A tryptophan on a loop is the most distinctive residue of this site on FlhC, a transcriptional activator from Janthinobacterium. Nearby are helices bearing hydrophobic side chains, along with several charged residues. The binder is a 63-residue minibinder.

Target sequence: MAYEHAERHIQALQLAKSCVEQGARMKTVAYLTGLSASLLREYFYNDRVATGGRWPSSQDWYHMATLVQRAEASLIATIFHFLRTQHACSARKAMVCAYKMYRERWNGRSSISFDRAFELIASVEGIWTHHSSQLALHTCPRCRCRYLIALGDTSADHSGCVFCKLVKRYATDSRIQSSFAGKPDLRLNVEKN

Starting design: MEEFLEFFKKLGFTPATLFFIFLNFMNGLSDEDKKYFLKYILKNTDDEEVKKVVKEKLKEYEK

Co-folded model of the target and the binder:
Amino acid sequence: MAYEHAERHIQALQLAKSCVEQGARMKTVAYLTGLSASLLREYFYNDRVATGGRWPSSQDWYHMATLVQRAEASLIATIFHFLRTQHACSARKAMVCAYKMYRERWNGRSSISFDRAFELIASVEGIWTHHSSQLALHTCPRCRCRYLIALGDTSADHSGCVFCKLVKRYATDSRIQSSFAGKPDLRLNVEKN
Amino acid sequence: MEEFLEFFKKLGFTPATLFFIFLNFMNGLSDEDKKYFLKYILKNTDDEEVKKVVKEKLKEYEK
Repeated sequence: MAYEHAERHIQALQLAKSCVEQGARMKTVAYLTGLSASLLREYFYNDRVATGGRWPSSQDWYHMATLVQRAEASLIATIFHFLRTQHACSARKAMVCAYKMYRERWNGRSSISFDRAFELIASVEGIWTHHSSQLALHTCPRCRCRYLIALGDTSADHSGCVFCKLVKRYATDSRIQSSFAGKPDLRLNVEKN
Repeated sequence: MEEFLEFFKKLGFTPATLFFIFLNFMNGLSDEDKKYFLKYILKNTDDEEVKKVVKEKLKEYEK
């Protein structure tokens, strides 16, 4: 029916708007919404800021990521999994909602871009830009948290997960302690600015 | 605050994960909320490394 088609189109546009507000590249928005490049260019990218042509790779990034970055990636993946399993959200809605929760509720200066999170989720699920899974959520045998590992990586079995390692290093490493001490208060900044 | 923390626990966020969240979030909390957050973590963990870091952090807000 024309009415139901229009409603699906409106929902796709609303999803696109949320992605764009969160800094998504047009290619990523096309994957998530199913909207054409020409429509996206007309409505959301017509006064475009040149975004580089590069597409982030989750496999290489994760291998080189810092412990803090791996922890943030694991948080996003855990929220995504929760939304998929406990709320029956589609993969596209779960991705957008998970990133929004990460950005809005954890800090205003996240180290993971929308496009990075999209690639990480695609790599976990084996969808969109990937044909098979390359990362997986693993449950830590020590603390029971969910965290990302690269498939085929067996090195984390006895040393604990990224969160166990963060706690241990935070207690003994003043550089890690100081990296959290100077973070701006985003909640106050959002209210006043 | 208690419902907020229980929701994160339902998401699968363990005491170690909650401490990481606290560190990224704490500048937006009152001293009372900081103490509540840290005491909640302390009550919900049997991990000695988590207990150590949480107790040390609590000293900063205890008067």

All structures and binding effects described here are computed, not measured. Each round makes one change to the incumbent, meaning the best design so far, and is judged against it.

Round 1 is A16M, in the binder's second helix, where Ala16 rests against the target's Phe163. Predicted affinity decreases, and the variant cannot be placed on the target with confidence. A plausible reading is that methionine is too long for the space alanine occupies.

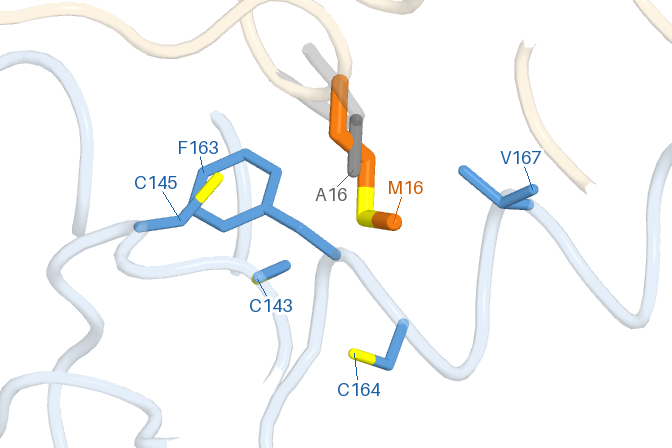
A16M near the target's Cys143, Cys145, Phe163 and Val167, with the old side chain gray, the new one orange and target residues blue. Each close-up shows one of several predicted models, with close polar atoms joined by dashes; the text goes by what most predictions agree on, which may be fewer bonds.

Round 2 tries L18I in the same helix, at a leucine with no consistent target contact. Predicted affinity falls sharply, and no reliable binding arrangement emerges. The contacts don't explain this, though isoleucine branches close to the backbone and might disturb the binder's own helix or core.

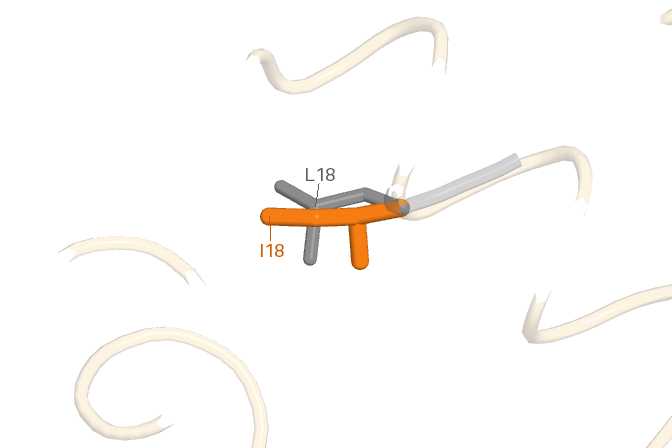
L18I, with no target residue near enough to be drawn.

Round 3 is F20H. The binder's Phe20, also in the second helix, sits among the target's Ala71, Glu72, Leu75, Phe163, Leu166 and Phe180. The modelled interface deteriorates badly, leaving the binder's position uncertain. Histidine is still aromatic, but it is smaller and more polar, which probably suits this largely hydrophobic pocket poorly.

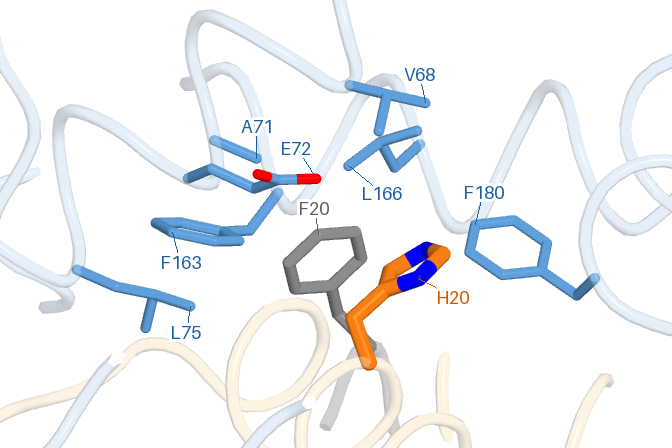
F20H laid onto the earlier design's pose, among target residues including Leu75, Phe163, Leu166 and Phe180.

Round 4 makes F13M in the loop before that helix, where Phe13 lies against the target's Leu75, Thr78 and Ile79. Predicted affinity is essentially unchanged. Methionine keeps Leu75 and Thr78 but loses Ile79, and the binder's Phe20 slips away from Leu75. A flexible hydrophobic chain seems an adequate substitute here, but the incumbent stays.

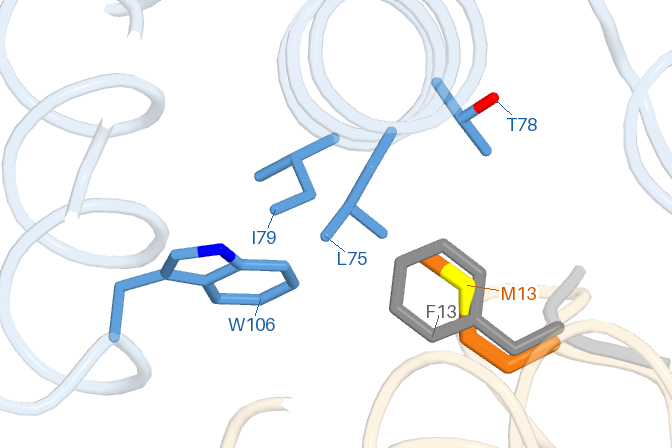
F13M beside the target's Leu75, Thr78, Ile79 and Trp106.

Round 5 is E49D, in the binder's fourth helix. Glu49 only brushes the target's Arg142 and Val167. Predicted affinity rises, and this design becomes the incumbent. Asp49 forms a salt bridge with Arg142 and leans against the target's Lys168. Since the charge is the same, the gain probably comes from geometry, with the shorter side chain holding its carboxylate where the arginine can meet it.

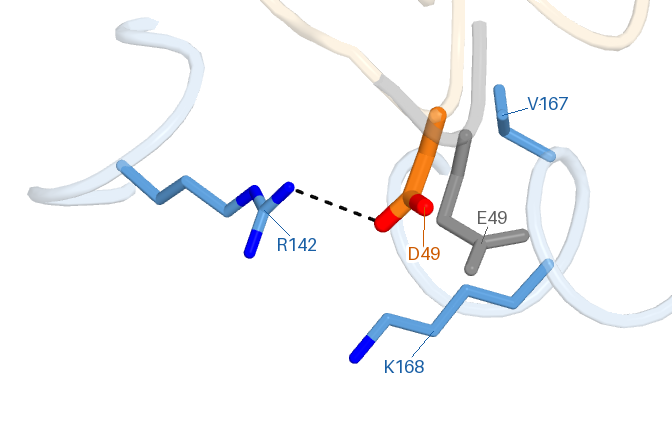
E49D with the target's Arg142, Val167 and Lys168.

Round 6 revisits the position with D49Q, replacing the aspartate that pairs with Arg142 and touches Lys168. Predicted affinity is lower, so Asp49 is kept. Glutamine makes only glancing contact with Arg142, Val167 and Lys168, and the binder's Lys57 loses its hydrogen bond to the target's Tyr170. Taken with glutamate, this suggests that the spot favors a side chain both short and acidic.

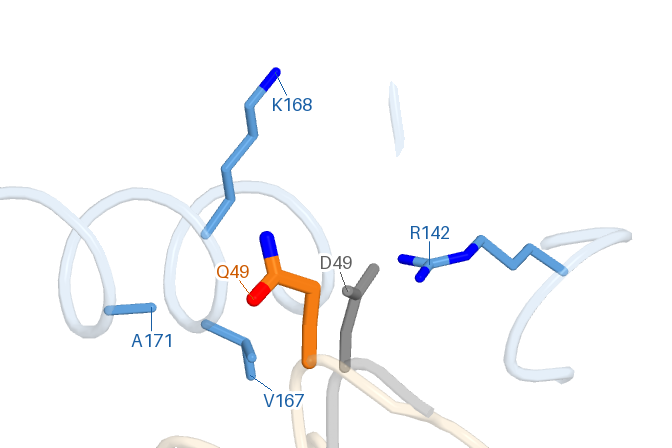
D49Q near the target's Arg142, Val167, Lys168 and Ala171.

Round 7 tests N27F in the loop after the second helix, where Asn27 grazes the target's Phe180, Gly182 and Lys183. The modelled interface deteriorates. The new ring does reach the target's Arg109, Gly182 and Lys183, but the binder's Asp49 loses contact with Lys168. A hydrophobic ring may gain little among these polar neighbors, so extra contact need not be an advantage.

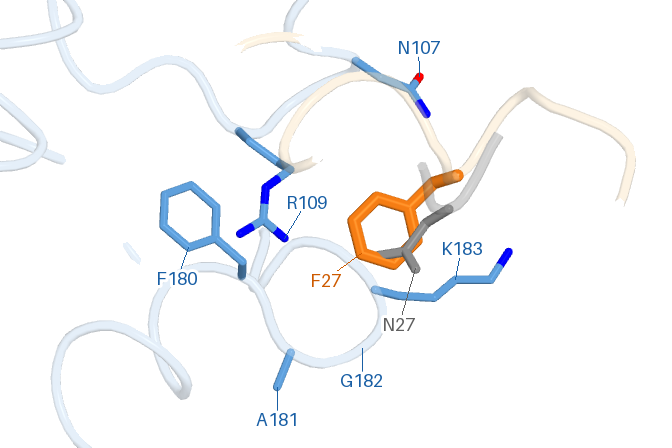
N27F near the target's Arg109, Phe180, Gly182 and Lys183.

Round 8 is N24K, near the end of the second helix. In the incumbent, Asn24 hydrogen bonds to the target's Trp106 and touches both that ring and Phe180. Predicted affinity increases, and Lys24 is carried forward alongside Asp49. The lysine forms a salt bridge with the target's Glu72, hydrogen bonds to the backbone of Arg109, and lies along Val68 and Phe180.

The surroundings shift too. The binder's Phe25 trades the target's Arg105 for Glu72, Trp106 and Arg109, while the binder's Phe8 leaves Arg105 and its Phe20 leaves Trp106. Lysine likely fits because its hydrocarbon stem can cover hydrophobic surface while its charged tip reaches the glutamate.

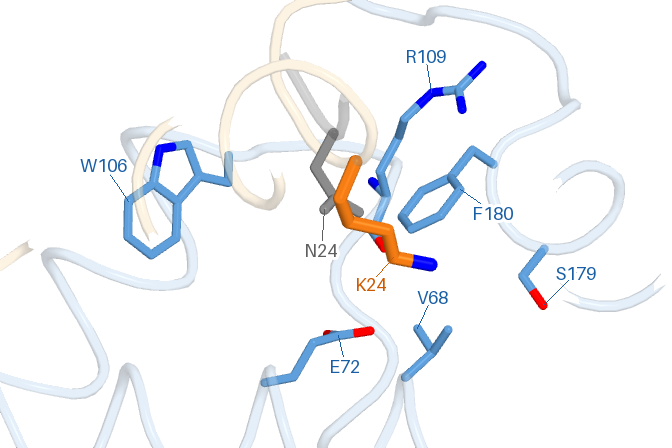
N24K among the target's Val68, Glu72, Trp106, Arg109 and Phe180.

Round 9 brings F20N, at the phenylalanine whose pocket now also includes the target's Val68. Predicted affinity falls steeply, and there is no dependable model of how the variant binds. As with histidine, the likely trouble is a smaller, polar side chain that underfills a hydrophobic hollow.

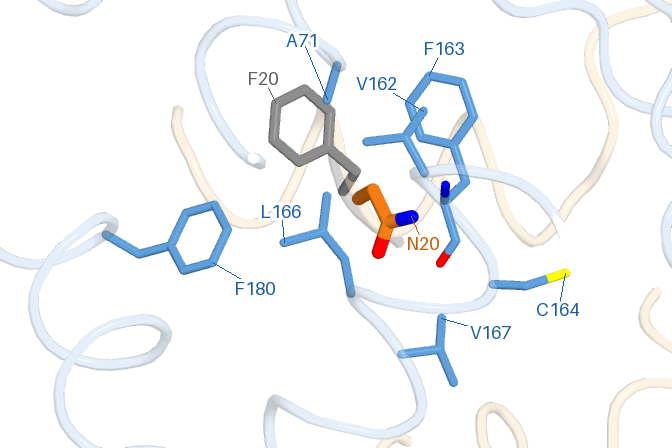
F20N laid onto the earlier design's pose, near the target's Ala71, Phe163, Leu166 and Phe180.

Round 10 is K24A, trimming the lysine that engages the target's Glu72, Val68, Phe180 and Arg109. Predicted affinity decreases. Alanine retains Phe180 and a backbone hydrogen bond to Arg109, but the salt bridge and the Val68 contact disappear. The binder's Phe25 also loses Glu72, and its Asn27 loses Arg109. Neither alanine nor asparagine supplies lysine's reach and charge, which supports the idea that those properties matter here.

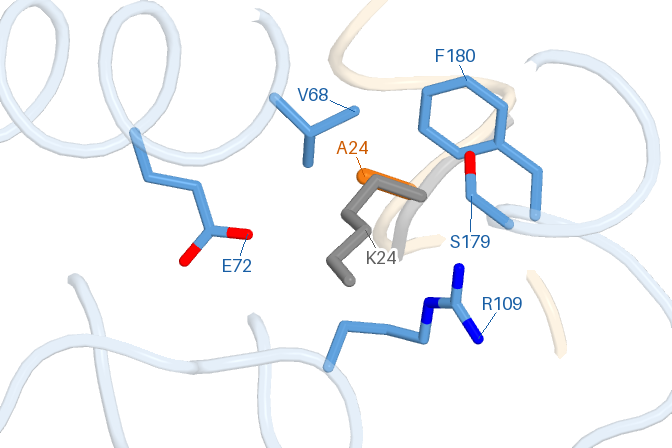
K24A with the target's Val68, Glu72, Arg109 and Phe180.

Round 11 tries A16I, again at the alanine facing the target's Phe163. Predicted affinity is much lower. Isoleucine touches the target's Cys143, Cys145, Phe163 and Val167, but the other end of the helix rearranges. The binder's Lys24 swaps Val68 for Trp106, and its Phe25 swaps Glu72 and Arg109 for Arg105. With methionine also faring worse, the simplest inference is that bulk at position 16 keeps the helix from seating well.

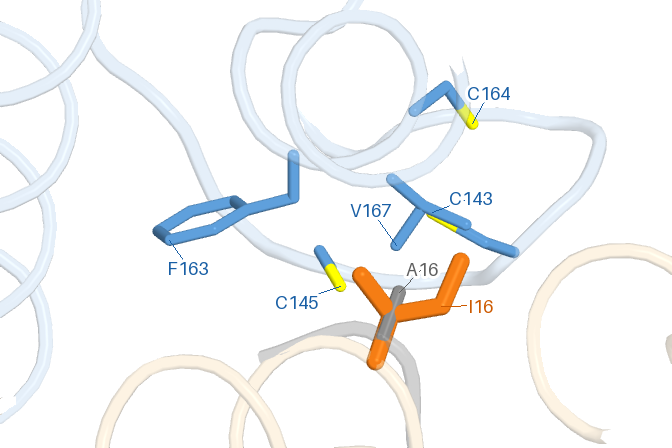
A16I against the target's Cys143, Cys145, Phe163 and Val167.

Round 12 is F25L, at the end of the second helix, where Phe25 contacts the target's Glu72, Trp106 and Arg109. Predicted affinity holds about level, and the incumbent stands. Leucine only skims the target's Arg105 and Trp106. Elsewhere, the binder's Phe8, Ala16 and Lys24 pick up the target's Arg105, Cys143 and Trp106 respectively, while Lys24 loses Val68 and the binder's Asn27 loses Arg109. These adjustments may offset the missing ring.

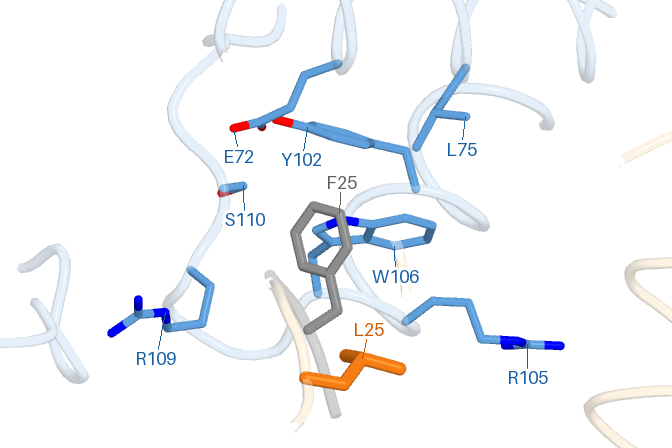
F25L near the target's Glu72, Arg105, Trp106 and Arg109.

Round 13 makes N27E, at the loop asparagine that now rests on the target's Arg109. The modelled interface neither improves nor deteriorates appreciably, so Asn27 stays. Glutamate does form a salt bridge with Arg109, but an ion pair between flexible loops may barely repay the water and mobility it costs.

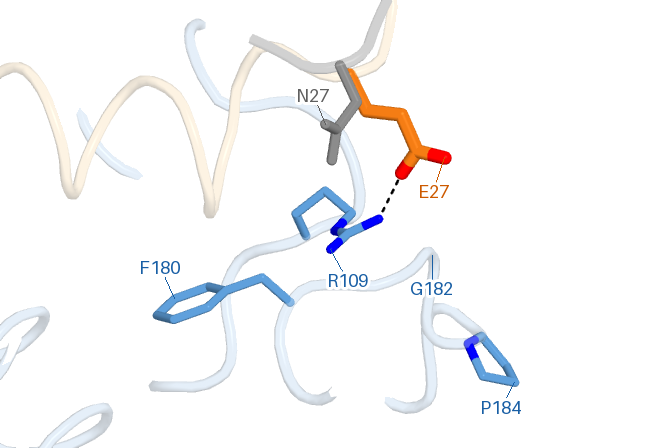
N27E with the target's Arg109, Phe180, Gly182 and Pro184.

Round 14 is L11M, in the first helix, where Leu11 meets the target's Phe82. There is no real shift in predicted affinity, and leucine is retained. Methionine keeps Phe82 and adds the target's Ile79 and Met101, while the binder's Asn27 loses Arg109. This patch appears to accept either hydrophobic side chain.

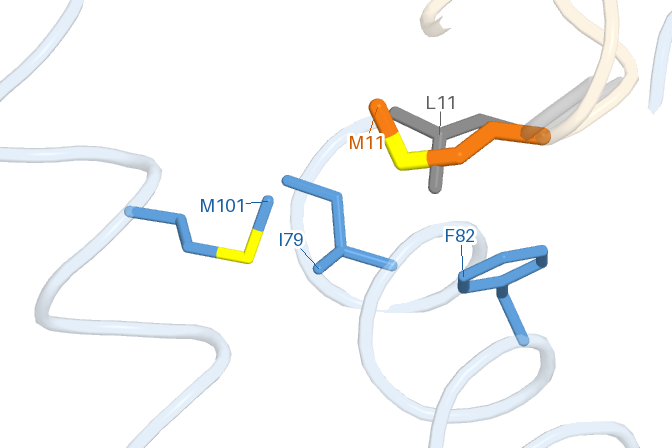
L11M beside the target's Ile79, Phe82 and Met101.

Round 15 tries F8L, also in the first helix, where Phe8 makes only slight contact with the target's Trp106. Predicted affinity rises, and the change is kept. Leucine's contact with Trp106 is just as slight, but the binder's Ala16 gains the target's Cys143, and its Phe25 gains a backbone hydrogen bond to the target's Asn107. The benefit therefore looks indirect, perhaps because a smaller side chain lets the helices settle differently.

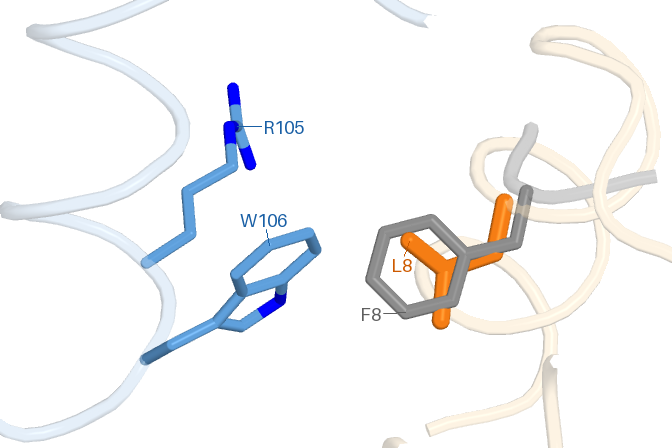
F8L near the target's Arg105 and Trp106.

The best design overall combines E49D, N24K and F8L. Its predicted affinity is much higher than that of the starting design, and its interface is modelled with confidence.

Final design: MEEFLEFLKKLGFTPATLFFIFLKFMNGLSDEDKKYFLKYILKNTDDEDVKKVVKEKLKEYEK

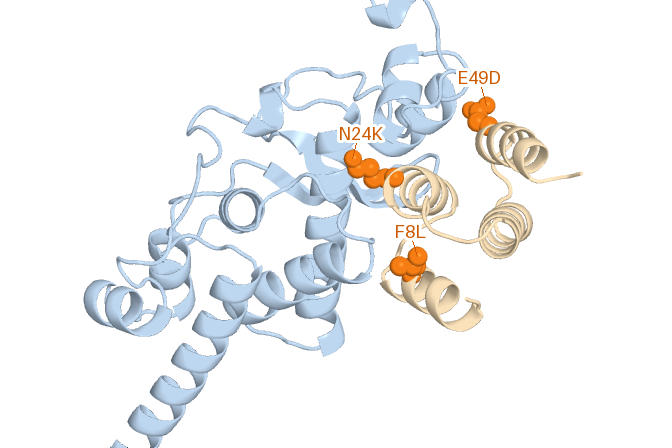
The final complex, with the target pale blue, the binder pale orange and the side chains that differ from the start as orange spheres.

For this target, the predictions favor a binder built around its second helix. Position 20 wants a large hydrophobic side chain, phenylalanine being the best tried, in the pocket formed by the target's Val68, Ala71, Leu75, Phe163, Leu166 and Phe180. Position 16 does best kept small, and position 18 as leucine. Around that core, the favored charges are a long, basic lysine at 24 for the target's Glu72 and a short, acidic aspartate at 49 for its Arg142.

Binder positions 11, 13 and 25 tolerate the hydrophobic swaps tried, position 27 accepts asparagine or glutamate, and position 8 prefers leucine to phenylalanine. The predictions argue against polar residues at 20, bulk at 16, isoleucine at 18, a phenylalanine ring at 27, and giving up the salt bridges at 24 and 49.